User: How does a nanobody grip a site that mixes exposed hydrophobic side chains with charged residues and the backbone of a strand? The target is a nuclear transport factor 2 family protein from Bacteroidota.

Target sequence: METQVKNQEVESFNEYTAIAEALQPYLDAARTGNGSGMRSVWFDHAHIVGSLDGNFINVDAQAFANFIDEVGGSPNVQARIVSIDYAGRAASARVEFLDWGGVRYTDFFVLYKQDGQWKISGKVYDSHDRN

Starting nanobody: EVQLVESGGGLVRAGGSLRLSCAASLRSSSGYILLAGWFRQDPGKEREFVAAIFLEDGTTSYPDSVKGRFTISKDNARNAVYLQMNNLKPEDTAVYYCAVLLASYTGSSVQYYWGQGTQVTVSS

Advisor: It has to cover the greasy patches without stranding polar groups away from water. The target presents Phe13, Tyr16 and Thr17 on a helix, beside a strand running from Gln78 to Ile84. All structures and binding outcomes here are computed, and none is measured. Numbering is sequential along each chain, without an antibody scheme.

User: What does arginine in place of the binder's Tyr112 do?

Advisor: This CDR3 tyrosine lies against the target's Phe13 and Thr17 and hydrogen-bonds to Asn14 and Thr17. The variant is predicted to bind better and becomes the reference, the best design so far. Arginine keeps only the Phe13 contact and the Asn14 bond, so contacts do not explain the gain. Its positive charge may suit this rather acidic helix.

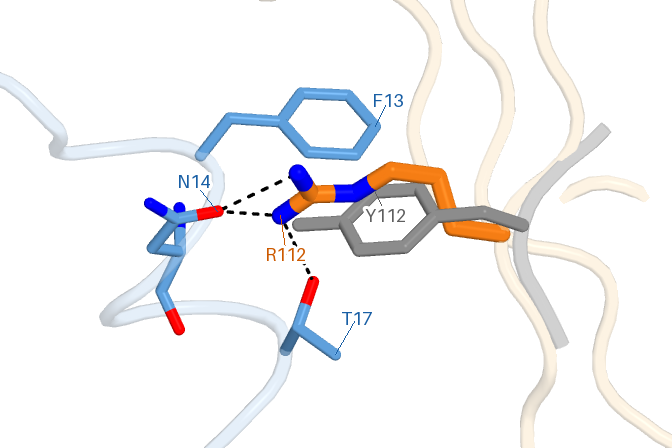
Arginine in place of Tyr112 near Phe13, Asn14 and Thr17, with the old side chain gray, the new one orange and target residues blue. Each close-up shows one of several predicted models, with close polar atoms joined by dashes; the description keeps to bonds found in a majority of the models.

User: And valine in place of Ala99?

Advisor: Ala99, in CDR3, touches the target's Phe13. The modelled interface improves, and valine is carried forward alongside Arg112. It meets the same ring, probably filling the space more snugly. Elsewhere, the binder's Phe49 reaches Glu11 and its Ser61 hydrogen-bonds to Ser12.

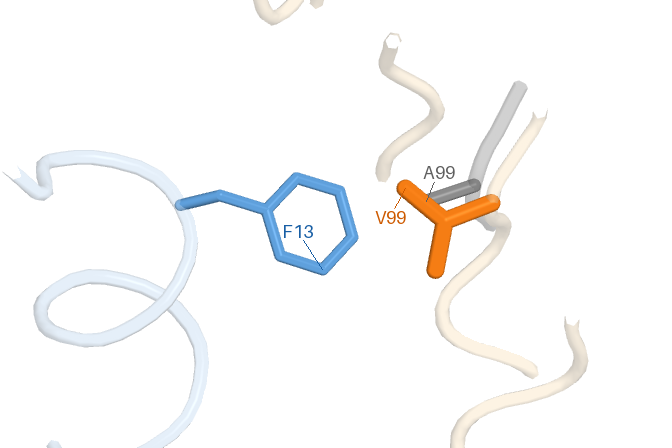
Valine in place of Ala99, beside the target's Phe13.

User: What about methionine in place of Tyr32?

Advisor: Tyr32, in CDR1, rests on the target's Arg80 and hydrogen-bonds to the backbone of Ile81. This variant is predicted to bind far worse, and no reliable pose emerges. Methionine has neither ring nor hydroxyl, and either loss could matter.

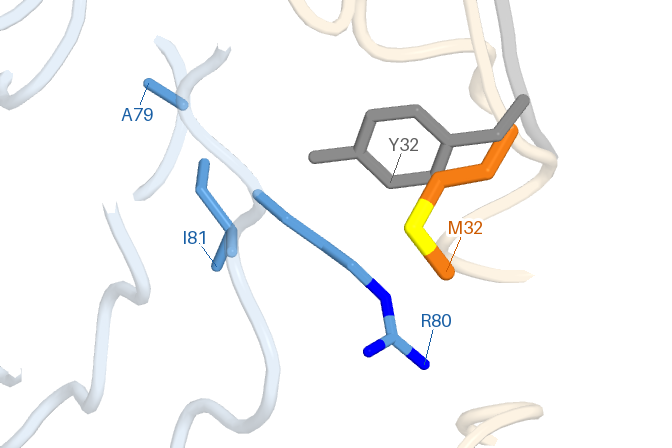
Methionine in place of Tyr32, with the target's Ala79, Arg80 and Ile81.

User: How does methionine fare in place of Arg112?

Advisor: In the current reference, Arg112 touches the target's Phe13 and hydrogen-bonds to Asn14 and Thr17. The modelled interface deteriorates sharply. Methionine covers Phe13 and Thr17 but forms neither bond, and the binder's Phe49 slips off Glu11 and Phe13. Hydrophobic contact alone seems insufficient here.

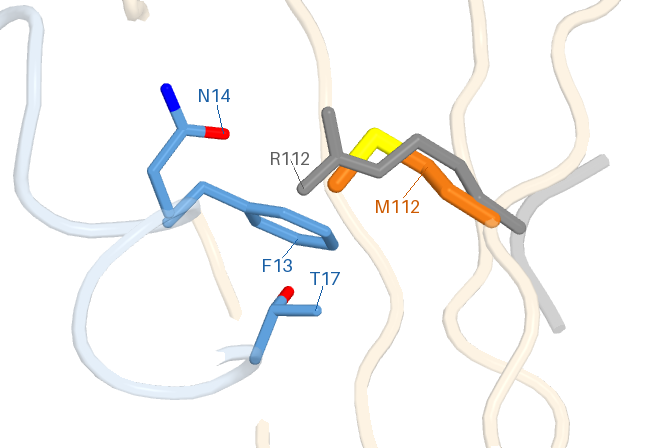
Methionine in place of Arg112, with the target's Phe13, Asn14 and Thr17.

User: And histidine in place of Arg112?

Advisor: The same Phe13 contact and bonds to Asn14 and Thr17 are at stake. Binding is predicted to be weaker, so arginine stays. Histidine sits against Phe13 and Thr17 and bonds to Thr17, but misses Asn14. Being shorter and mostly neutral, it plausibly replaces only part of what arginine offers.

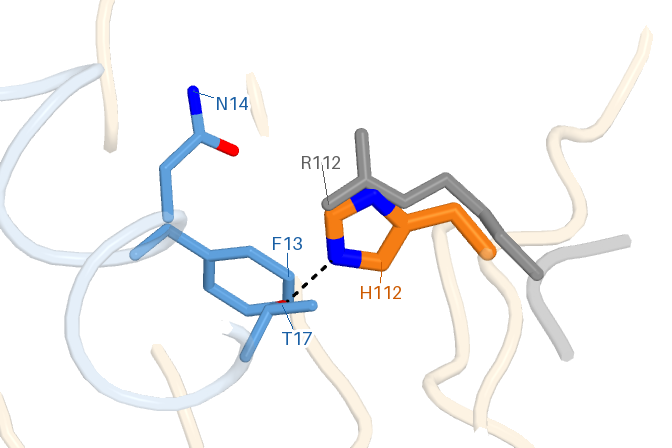
Histidine in place of Arg112, with the target's Phe13, Asn14 and Thr17.

User: What happens with phenylalanine in place of Glu56?

Advisor: This CDR2 glutamate forms a salt bridge with the target's Arg80 and touches Val82. The variant is predicted to bind worse. The ring lies against both residues, but that apparently does not repay the lost charge pairing.

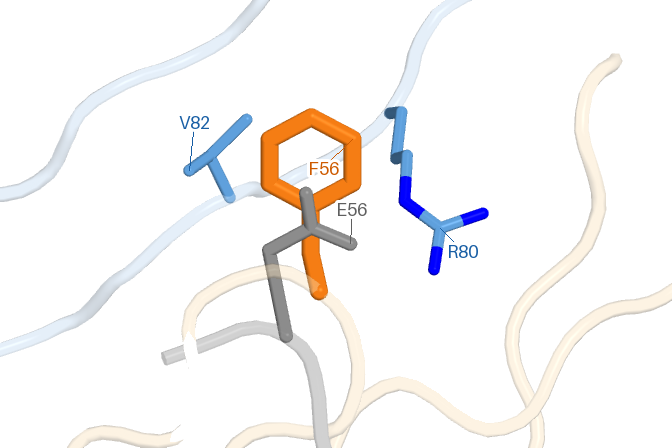
Phenylalanine in place of Glu56, with the target's Arg80 and Val82.

User: Next door, what about proline in place of Asp57?

Advisor: Asp57 only grazes the target's Val82 and Ser83. Predicted binding is much weaker. Proline settles against Val82, but the salt bridge from Glu56 to Arg80 disappears. Its rigid backbone may reshape CDR2, so even a peripheral residue can matter through its neighbors.

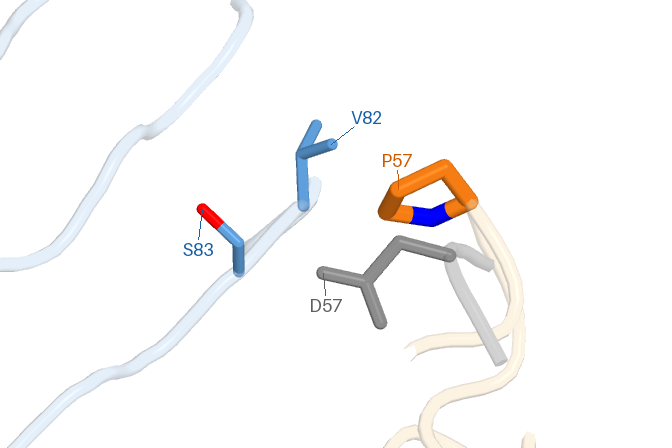
Proline in place of Asp57, with the target's Val82 and Ser83.

User: What does leucine do in place of Tyr32?

Advisor: It replaces the ring on the target's Arg80 and the hydroxyl bonded to the Ile81 backbone. The variant is predicted to bind far more weakly, with no dependable placement on the target. As with methionine, hydrophobic bulk seems a poor stand-in for tyrosine.

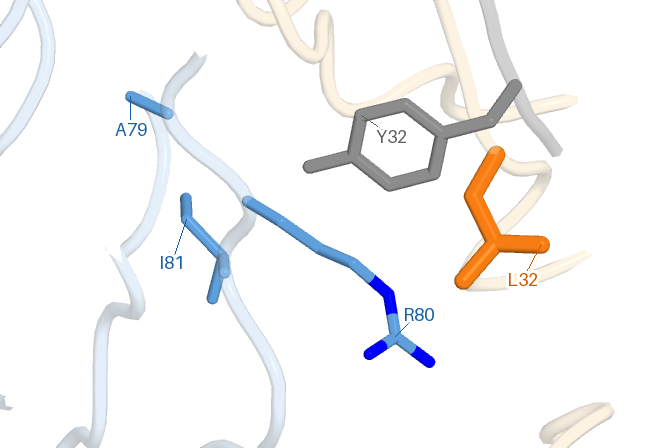
Leucine in place of Tyr32, with the target's Ala79, Arg80 and Ile81.

User: And aspartate in place of Gly37?

Advisor: Gly37, in CDR1, just brushes the target's Phe13. The modelled interface deteriorates greatly. Aspartate gains a hydrogen bond to Asn14, but the binder's Leu35 loses Phe13, and its Ser61 switches from Ser12 to Tyr16. A charged group probably crowds the hydrophobic lining around Phe13.

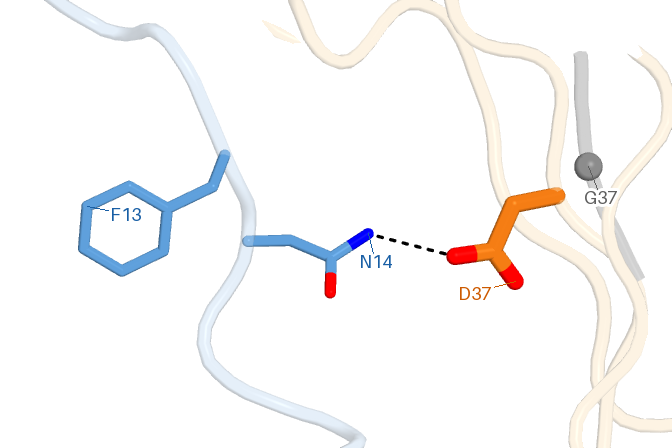
Aspartate in place of Gly37, with the target's Phe13 and Asn14.

User: How about asparagine in place of Ser109?

Advisor: Ser109, in CDR3, makes a backbone hydrogen bond with the target's Gln24. Predicted binding is essentially unchanged, and the reference keeps serine. Asparagine hardly reaches Gln24, while the binder's Pro63 picks up Glu9. Either the bond matters little or the changes offset each other.

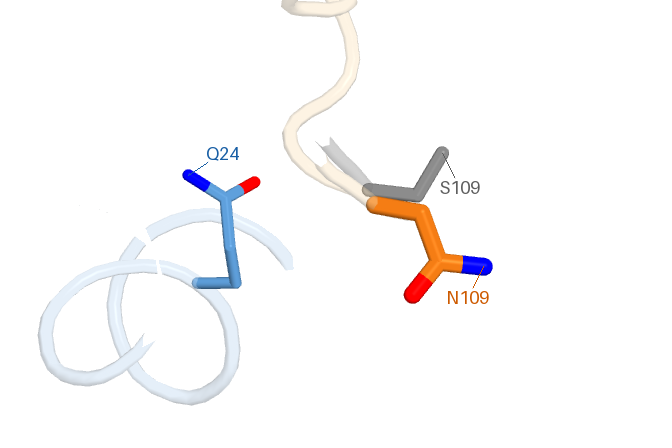
Asparagine in place of Ser109, beside the target's Gln24.

User: What comes of tyrosine in place of Phe54?

Advisor: Phe54, in CDR2, nestles against the target's Tyr16 and Ile84. The variant is predicted to bind much worse. Tyrosine hydrogen-bonds to the backbone of Ile81, Val82 and Ser83 and lies along Val82 to Ile84, but leaves Tyr16. The hydroxyl likely pulls the ring from its hydrophobic seat, and burying a hydroxyl carries its own cost.

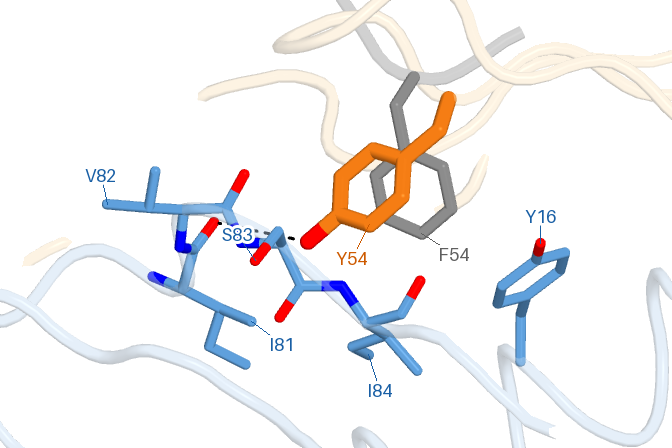
Tyrosine in place of Phe54, with the target's Tyr16, Ile81, Val82, Ser83 and Ile84.

User: And tyrosine in place of Leu101?

Advisor: This CDR3 leucine contacts the target's Phe13 and Thr17. Far weaker binding is predicted, and the pose becomes uncertain. That leaves no contacts to interpret, though the ring may be too large to fit against the helix.

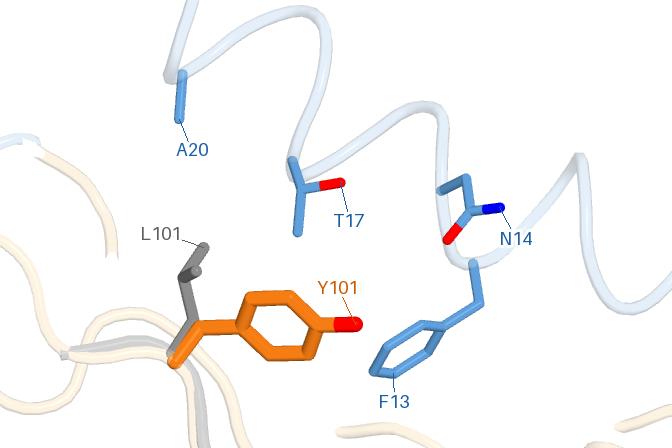
Tyrosine in place of Leu101, with the target's Phe13, Asn14, Thr17 and Ala20.

User: What about leucine in place of Phe54?

Advisor: Again the substitution removes the ring lying on the target's Tyr16 and Ile84. This variant is predicted to bind more tightly and becomes the reference, retaining Val99 and Arg112. Leucine touches the same residues, so the contacts alone give no reason. Together with the tyrosine result, it suggests that this spot prefers a compact, nonpolar side chain.

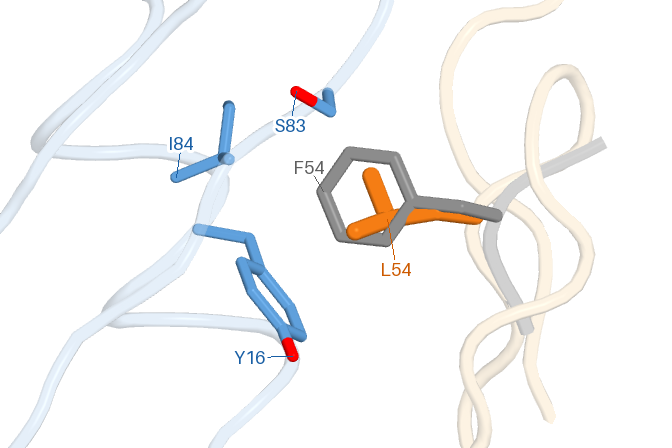
Leucine in place of Phe54, with the target's Tyr16, Ser83 and Ile84.

User: How does lysine fare in place of Leu34?

Advisor: Leu34, in CDR1, leans on the target's Ile81. The variant is predicted to bind far worse and has no trustworthy pose. Lysine would presumably push a charge into a hydrophobic contact.

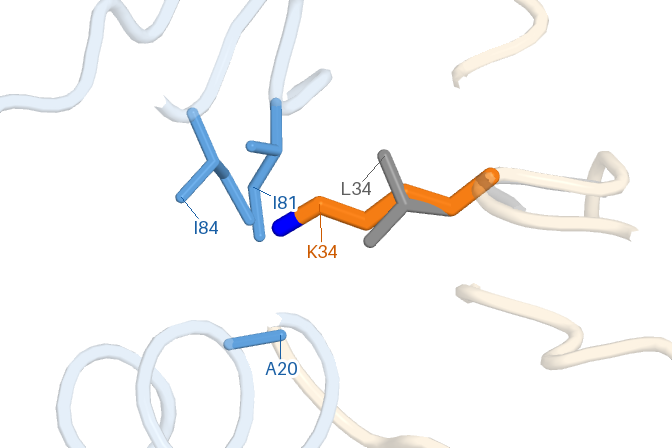
Lysine in place of Leu34, laid onto the earlier design's pose, with the target's Ala20, Ile81 and Ile84.

User: And threonine in place of Tyr32?

Advisor: Tyr32 still rests on the target's Arg80 and bonds to the Ile81 backbone. Predicted binding falls steeply, and no convincing pose is found. Threonine has a hydroxyl but probably cannot reach the strand. All the replacements here suggest a need for tyrosine's ring, its far-reaching hydroxyl, or both.

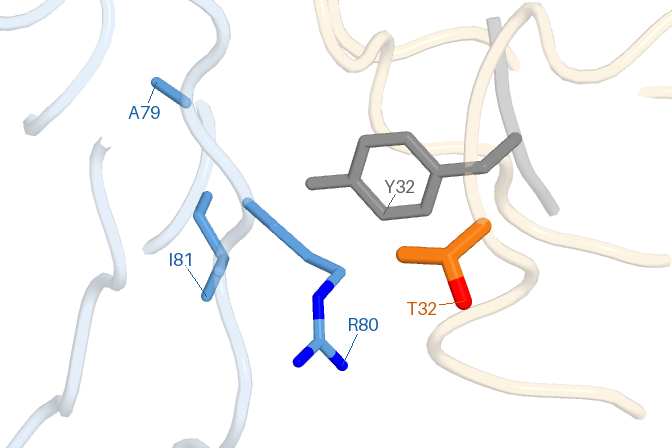
Threonine in place of Tyr32, with the target's Ala79, Arg80 and Ile81.

User: What does serine do in place of Val110?

Advisor: Val110, in CDR3, sits against the target's Glu21 and Gln24. The modelled interface deteriorates, so valine stays. Serine scarcely contacts either, and the loop's backbone hydrogen bonds rearrange around Gln24 and Arg31. Valine probably helps by covering the nonpolar stems of Glu21 and Gln24.

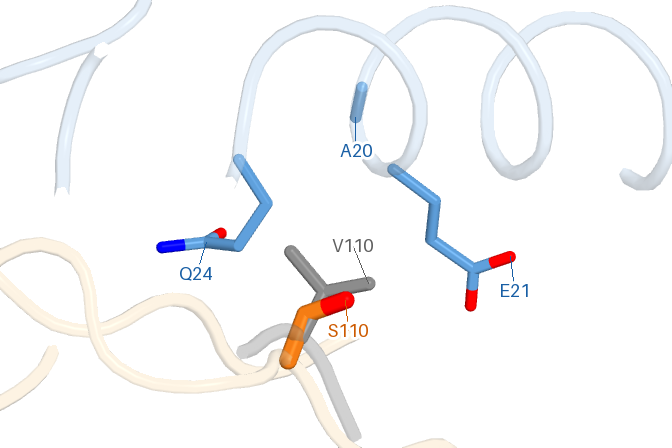
Serine in place of Val110, with the target's Ala20, Glu21 and Gln24.

User: Which design comes out best overall?

Advisor: It combines leucine in place of Phe54, valine in place of Ala99 and arginine in place of Tyr112. It is predicted to bind far better than the starting nanobody, with a confidently modelled interface.

Final sequence: EVQLVESGGGLVRAGGSLRLSCAASLRSSSGYILLAGWFRQDPGKEREFVAAILLEDGTTSYPDSVKGRFTISKDNARNAVYLQMNNLKPEDTAVYYCVVLLASYTGSSVQRYWGQGTQVTVSS

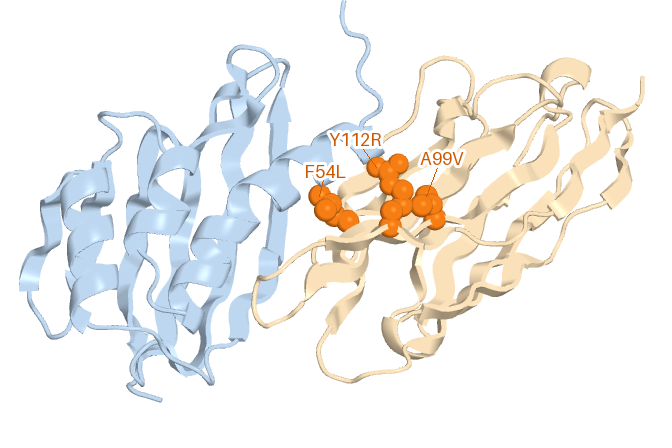
The whole final complex, with the target pale blue, the binder pale orange and side chains that differ from the start as orange spheres.

User: So what does this target want from a binder?

Advisor: The predictions favor a close hydrophobic lining around the target's Phe13, supplied by the binder's Leu35, Phe39, Phe49, Ala52 and Val99, with room left by Gly37. Of the side chains tried, arginine suits position 112 best, touching that ring and bonding to Asn14. Moderate aliphatic side chains are favored nearby: Leu54 on Tyr16 and Ile84, Leu34 on Ile81, Leu101 on Thr17, and Val110 on Glu21 and Gln24.

Along the strand, the predictions favor Tyr32 reaching the target's Ile81 backbone and Glu56 pairing with Arg80. The binder's Tyr105 also bonds to Ala79 and Arg80, although no variant tests its importance.

They disfavor replacing Tyr32, lysine at 34, aspartate at 37, tyrosine at 54 or 101, proline at 57, and losing the charge at 56 or 112. New hydrogen bonds are no guarantee of better predicted binding when they come at the expense of hydrophobic fit.